Changes to a minibinder against a DUF3263 domain-containing protein

The surface this binder covers, on a DUF3263 domain-containing protein from Actinomycetota, is mostly helical. On one side, a helix carrying two neighbouring tryptophans runs into a short loop. On the other, a helix begins with a hydrophobic patch and continues as a row of arginines. The binder is a 69-residue miniprotein that meets this surface mainly with its second and third helices.

Target sequence: MALTEREKAILDFERGWWTEDGVKDVMLRERFSCSADEYYADLNRLLDHPDALAYDPLVVRRLQRARERRRQMRLDGASESGGLEA

Starting binder: SKLSLDEMAEEAVEMVMATLQSPEEKEDKADAIVEFILVQEGYAGEELDEAQEELFSEVMREVLRRLSQ

Computed backbone of the complex, before any changes:
Amino acid sequence: MALTEREKAILDFERGWWTEDGVKDVMLRERFSCSADEYYADLNRLLDHPDALAYDPLVVRRLQRARERRRQMRLDGASESGGLEA
Amino acid sequence: SKLSLDEMAEEAVEMVMATLQSPEEKEDKADAIVEFILVQEGYAGEELDEAQEELFSEVMREVLRRLSQ
């Protein structure tokens, strides 16, 4: 299935949000008229969409690495005592 | 000449700290900045091979280590 306009806009936002002044969660709520929880649920599904990687390989791989890193940290640190801070 | 891993991590940390944000946004911003730096330094382009993926991970690991201090 082809990417929707919303899906393309999400990837474009992820590519460039860091260059703007402001707080990401505030910006995404205004730009997409949704909650942050809804936005990140959409983003998570989008990262598994076959056409997302083709649309913007650098951004998609970056976000996939971040998701993998976060999942691995939960697996490694869930049973370990550690002062892991966020 | 290209920046070393330590130099890229240092630059990324400086750019993250220039605008204070929540811890989650700091990590997301750091990821985006590391991507920018690696592309700017010629380590990455539109497609990534395994060595480039590993370099991204290594630079990010060092950045996160420094940000957690």

All structures and changes in binding described here are computational predictions, not laboratory measurements.

The first round makes the change M60→R in the binder's third helix, where the methionine only grazes target R69. This is expected to reduce affinity. The new arginine lies against R69, so repulsion between like charges is a plausible cost. Contacts shift elsewhere too: binder M15 reaches target W18, while binder E27 and E53 lose their salt bridges to target R69 and R61, respectively.

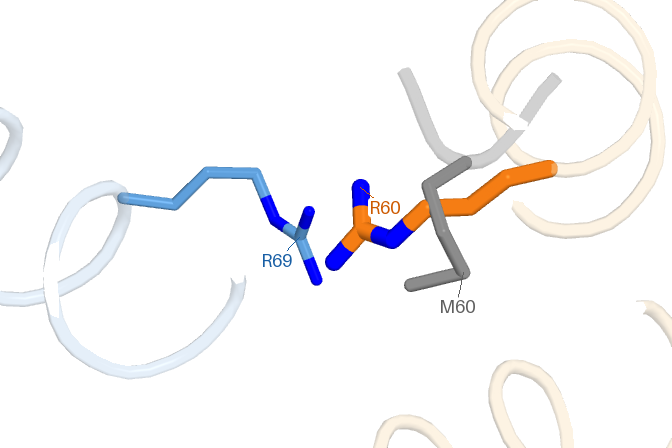
Binder M60→R beside target R69, with the old side chain in gray, the new one in orange and target residues in blue. The close-ups each come from a single predicted structure, whose polar contacts are dashed; the text follows the consensus of the predictions, so the two can differ.

Round two tries S57→E on the same helix, replacing a serine that brushes target R65. Again the change is expected to reduce affinity. A glutamate looks a natural partner for an arginine, but this one makes only marginal contact with R65, so it may add charge without earning a salt bridge.

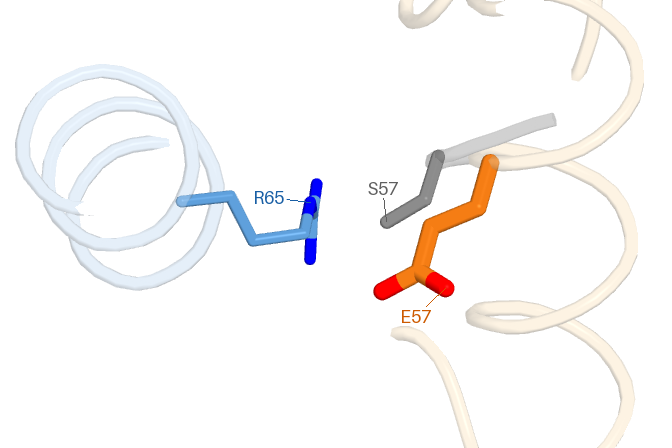
Binder S57→E, shown with target R65.

Round three moves to the second helix with A32→Q. The alanine rests against target W18. Glutamine here is expected to reduce affinity sharply, and the binder can no longer be placed reliably on the target. The longer side chain may be too large or too polar for the site.

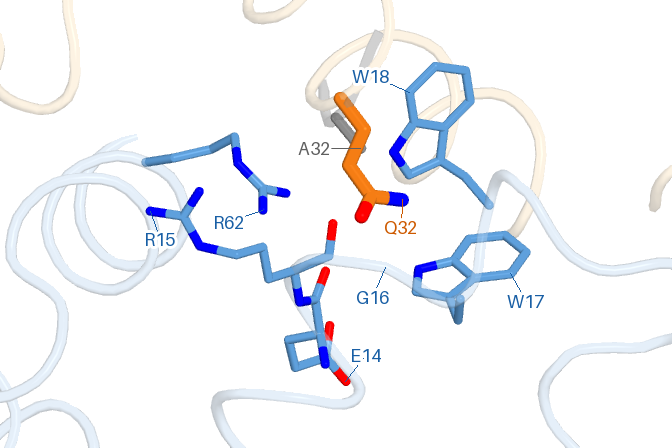
Binder A32→Q among target E14, R15, W17, W18 and R62.

In round four, A32→W puts an aromatic ring where that methyl group meets target W18. This too is expected to reduce affinity greatly, and no dependable bound arrangement emerges. Tryptophans can stack on each other, but probably lack the room here.

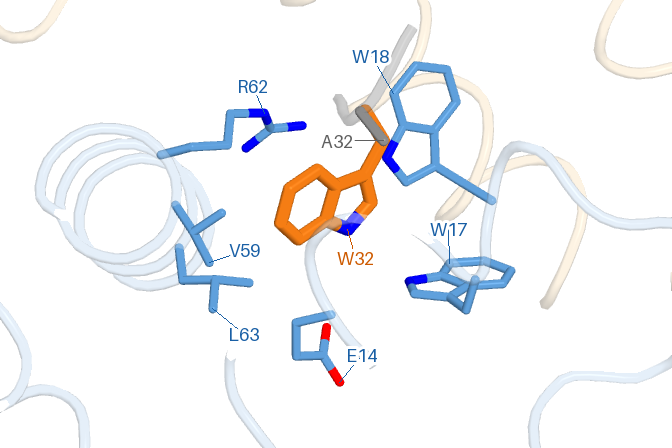
Binder A32→W with target W17, W18, V59, R62 and L63.

Round five replaces the same alanine against target W18 with an aliphatic residue, A32→L. The change is expected to reduce affinity by a wide margin, again leaving the complex uncertain. Since polar, aromatic and aliphatic replacements all fare badly, size is the likeliest problem. Alanine seems to let the helix approach the tryptophan closely.

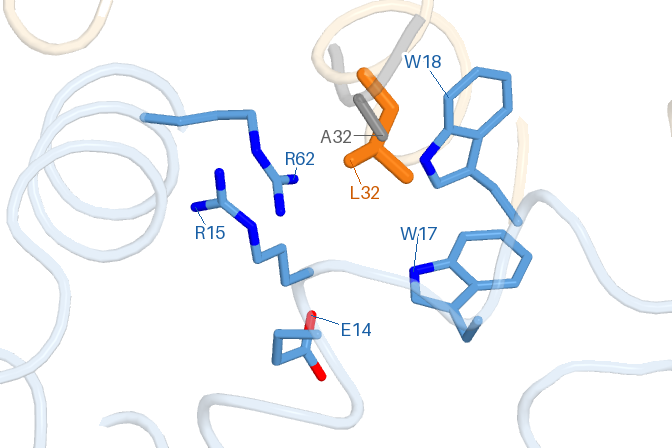
Binder A32→L near target E14, R15, W17, W18 and R62.

Round six makes F56→Y, at a third-helix phenylalanine that lies against target R65. The added hydroxyl is expected to reduce affinity substantially. The tyrosine still contacts R65, and binder E25 even gains contact with target W17, so the contacts do not explain the loss.

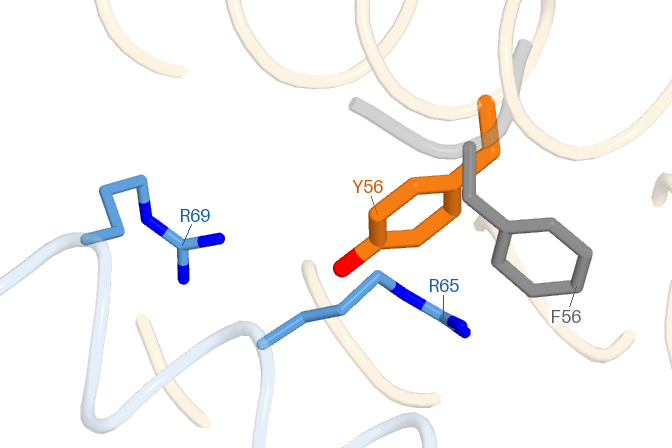
Binder F56→Y beside target R65 and R69.

Round seven, still working from the starting binder, combines D28→P, S57→E and M60→R. Binder D28 forms a salt bridge with target K24, while S57 and M60 lightly touch target R65 and R69, respectively. Together the changes are expected to enhance affinity, and all three enter the best design so far. P28 gives up the salt bridge and skims target W17, E57 now pairs with both R65 and R69, and R60 lies against R69 despite the like charge. Elsewhere, binder M15, Q21 and E25 gain packing against target W18, G22 and W17, respectively, while binder E27 and L64 let go of R69 and binder D31 leaves target R62.

Two of these changes were unfavorable alone, so context matters. Proline is often tolerated near the start of a helix and may reseat the binder so that E57 reaches the arginines. It is not tested by itself, however, and the gain belongs to the combination.

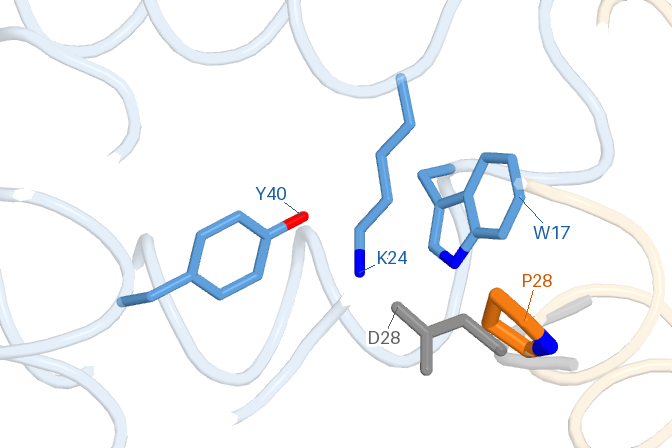
Binder D28→P with target W17, K24 and Y40.

Round eight introduces K29→I, where the lysine lies across target W17 and W18. Isoleucine is expected to reduce affinity severely, and the binder has no trustworthy placement. A lysine's long, flexible chain can drape over aromatic rings in a way that a short, branched side chain probably cannot.

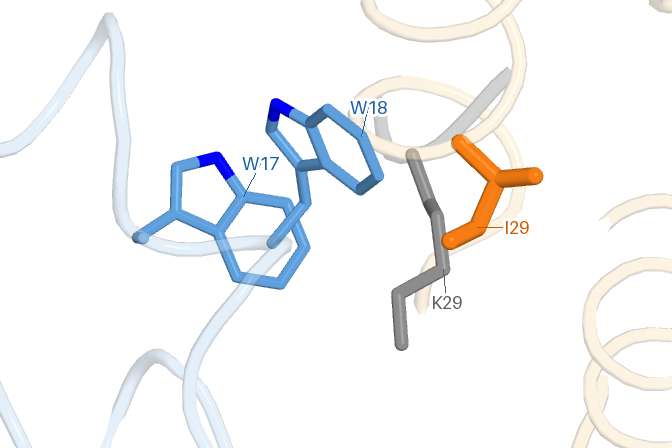
Binder K29→I beside target W17 and W18, with the variant laid onto the earlier design's pose.

Round nine brings I33→R, E46→Y and R60→Q together. Binder I33 contacts target W18, the loop residue E46 shares a backbone hydrogen bond with target L58, and R60 leans on target R69. The set is expected to reduce affinity greatly, with no reliable complex to inspect. A charge in the hydrophobic packing around W18 is one suspect, but the three effects cannot be separated here.

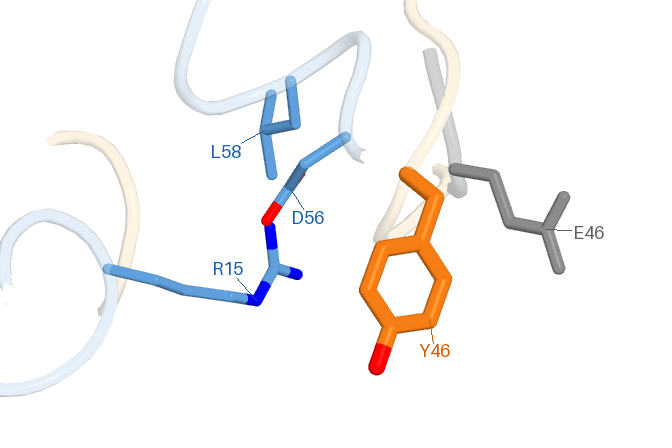
Binder E46→Y with target R15, D56 and L58.

In round ten the changes are L20→P, P28→Y and A32→E. Binder L20 sits in a loop with no consistent target contact, P28 grazes target W17, and A32 sits against target W18. This combination is also expected to reduce affinity steeply, and the binding mode becomes uncertain. Enlarging position 32 would fit the earlier pattern, although either of the other changes could contribute.

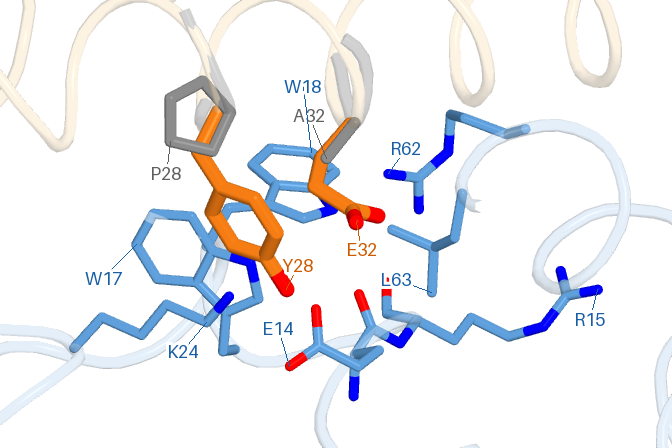
Binder A32→E and P28→Y near target W17, W18, K24 and R62, superimposed on the earlier design's pose.

Round eleven combines Q21→S, E27→K and R60→Q. The binder's Q21 touches target G22, its E27 no longer has a steady partner, and its R60 contacts target R69. The trio is expected to reduce affinity markedly, and no convincing placement remains. Lost loop packing or added positive charge near a basic surface might be responsible, but no single change can be blamed.

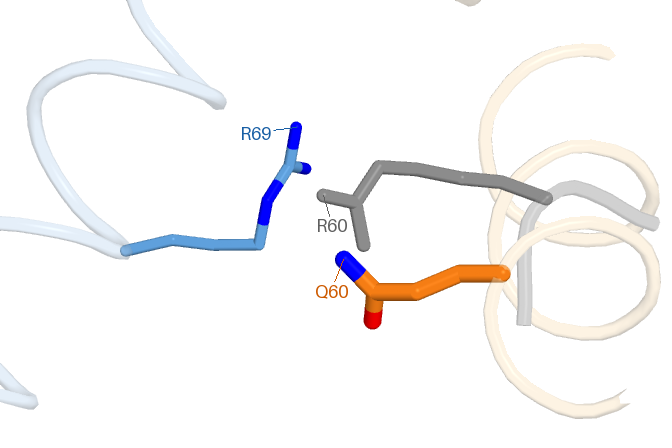
Binder R60→Q beside target R69, overlaid on the earlier design's pose.

Round twelve makes E35→G. This second-helix glutamate lies against target L58 and R62 and forms a salt bridge with the arginine. Removing its side chain is expected to reduce affinity strongly. Glycine keeps no steady contact, and the binder's loop also loses the backbone hydrogen bond from E46 to L58 and the packing of E47 against target P57. The glutamate probably supplies both shape and charge, and glycine may loosen the helix as well.

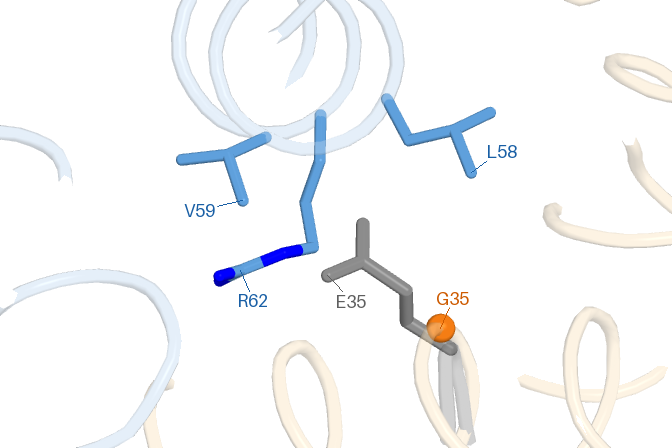
Binder E35→G with target L58, V59 and R62.

Round thirteen tries D31→N, at an aspartate that is salt-bridged to target R69. The swap is expected to reduce affinity drastically, leaving the binder's position unresolved. Asparagine is nearly the same size but neutral, which suggests that the negative charge matters.

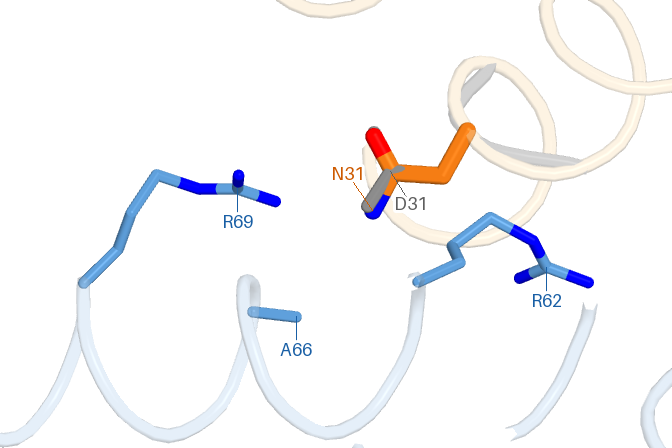
Binder D31→N near target R62, A66 and R69, placed on the earlier design's pose.

In round fourteen, F36→W enlarges a ring that rests on target W18. Affinity is expected to stay about the same, and the best design so far keeps its phenylalanine. The tryptophan makes the same contact, so this side of W18 seems to have spare room but to offer no clear reward for filling it.

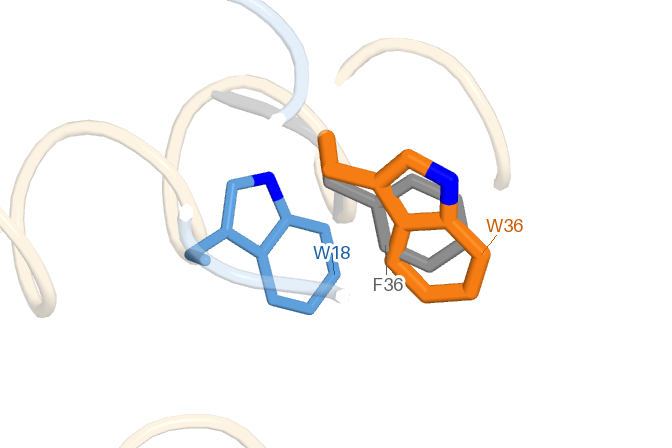
Binder F36→W against target W18.

Round fifteen makes L48→P in the loop before the third helix, where the leucine touches target L58. Proline is expected to enhance affinity and is carried forward. Its ring fits against target P57, L58 and R61, while binder E53 gains packing with R61 and binder Q21 with target V23. In exchange, binder E46 loses its backbone hydrogen bond to L58, and binder E47 and F56 lose contact with target P57 and R65, respectively. Proline may stiffen the loop in a shape that suits this patch.

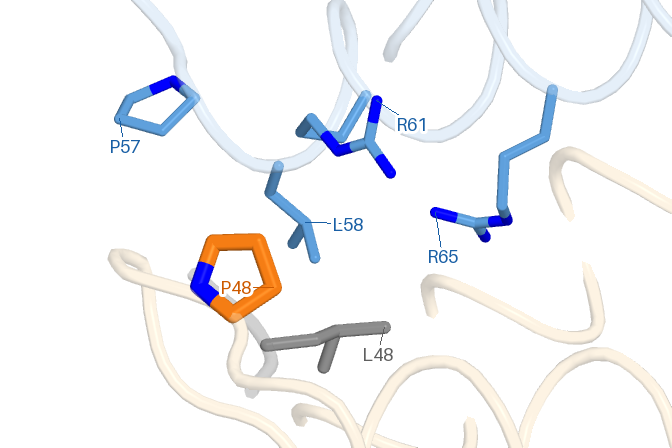
Binder L48→P with target P57, L58, R61 and R65.

Round sixteen returns to the aspartate paired with target R69, this time with D31→A. Like asparagine, alanine is expected to reduce affinity greatly and yields no reliable complex. Alanine suits a helix well, so the missing charge is the simplest explanation for both results.

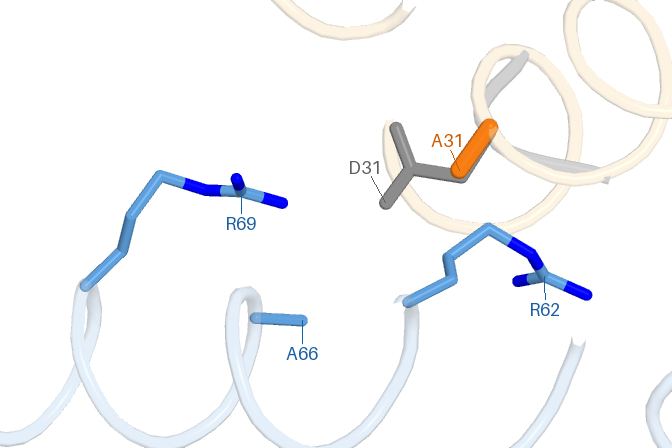
Binder D31→A near target R62, A66 and R69, laid onto the earlier design's pose.

Round seventeen takes E46→Y on its own. In the best design so far, this glutamate forms a salt bridge with target R15 while lying near the like charge of target D56. Tyrosine is expected to reduce affinity sharply. It only brushes target P57 and L58, and several recent contacts disappear: binder Q21 with target V23, binder P48 with P57, and binder E53 packing against target R61. The attraction to R15 apparently outweighs any repulsion from D56.

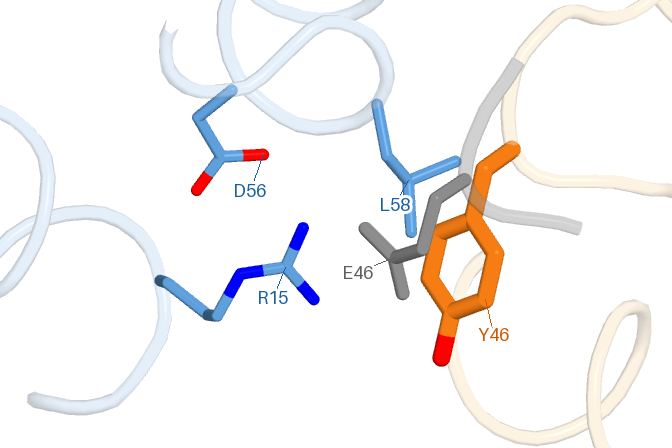
Binder E46→Y beside target R15, D56 and L58.

Round eighteen makes E25→D at the start of the second helix. The glutamate contacts target W17 and V23 and hydrogen bonds to the backbone of target K24. Shortening it is expected to enhance affinity, and the change is kept. Aspartate preserves those interactions and adds packing against K24. Nearby, binder Q21 trades its contact with V23 for a hydrogen bond to target D21, binder S22 meets V23, and binder P28 settles onto W17. The shorter side chain probably draws this end of the binder closer to the target's loop.

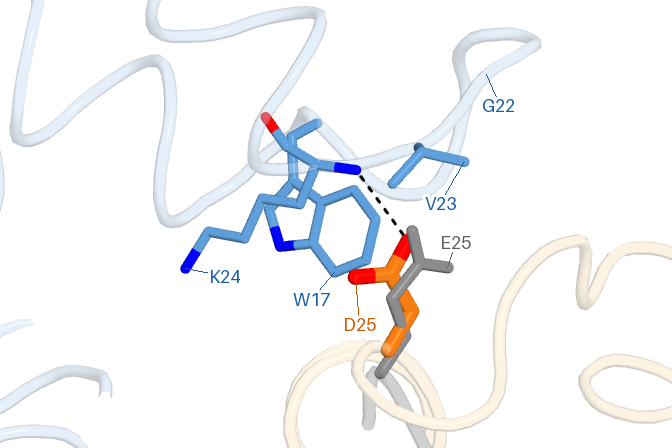
Binder E25→D with target W17, G22, V23 and K24.

The best design overall carries E25→D, D28→P, L48→P, S57→E and M60→R, which together are expected to enhance affinity greatly over the starting binder.

Final binder: SKLSLDEMAEEAVEMVMATLQSPEDKEPKADAIVEFILVQEGYAGEEPDEAQEELFEEVRREVLRRLSQ

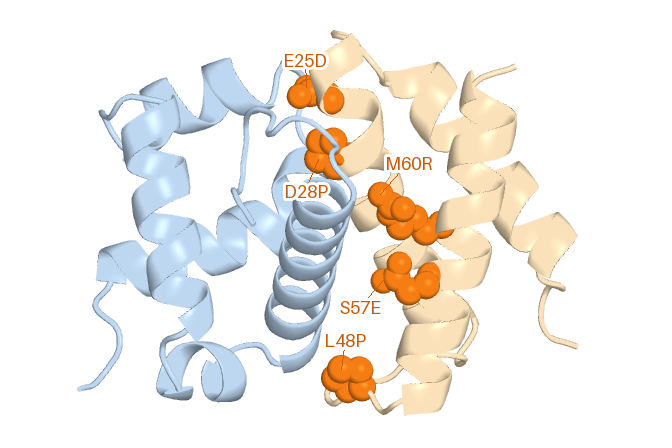
The whole final complex, with the target in pale blue, the binder in pale orange and the side chains that differ from the start as orange spheres.

The predictions favor a binder that fits closely around target W17 and W18. On the binder, that means a small alanine at 32, a long lysine at 29 and an aromatic ring at 36, where phenylalanine and tryptophan do about equally well, with M15 and I33 completing the packing. At the edges, they favor a short aspartate at binder position 25 against the backbone of target K24, and a loop proline at 48 against target P57, L58 and R61.

Opposite the target's arginines, the predictions favor acidic side chains: binder E35 for R62, E46 for R15, and E53 for R61 and R65. Binder D31 is also worth keeping, although its salt bridge to target R69 is not among the final contacts. Binder E57, which pairs with target R65 and R69, is supported only in company with P28 and R60. The changes to avoid in the binder are enlarging A32, putting isoleucine at 29 or tyrosine at 56, and removing the acids at 31, 35 or 46.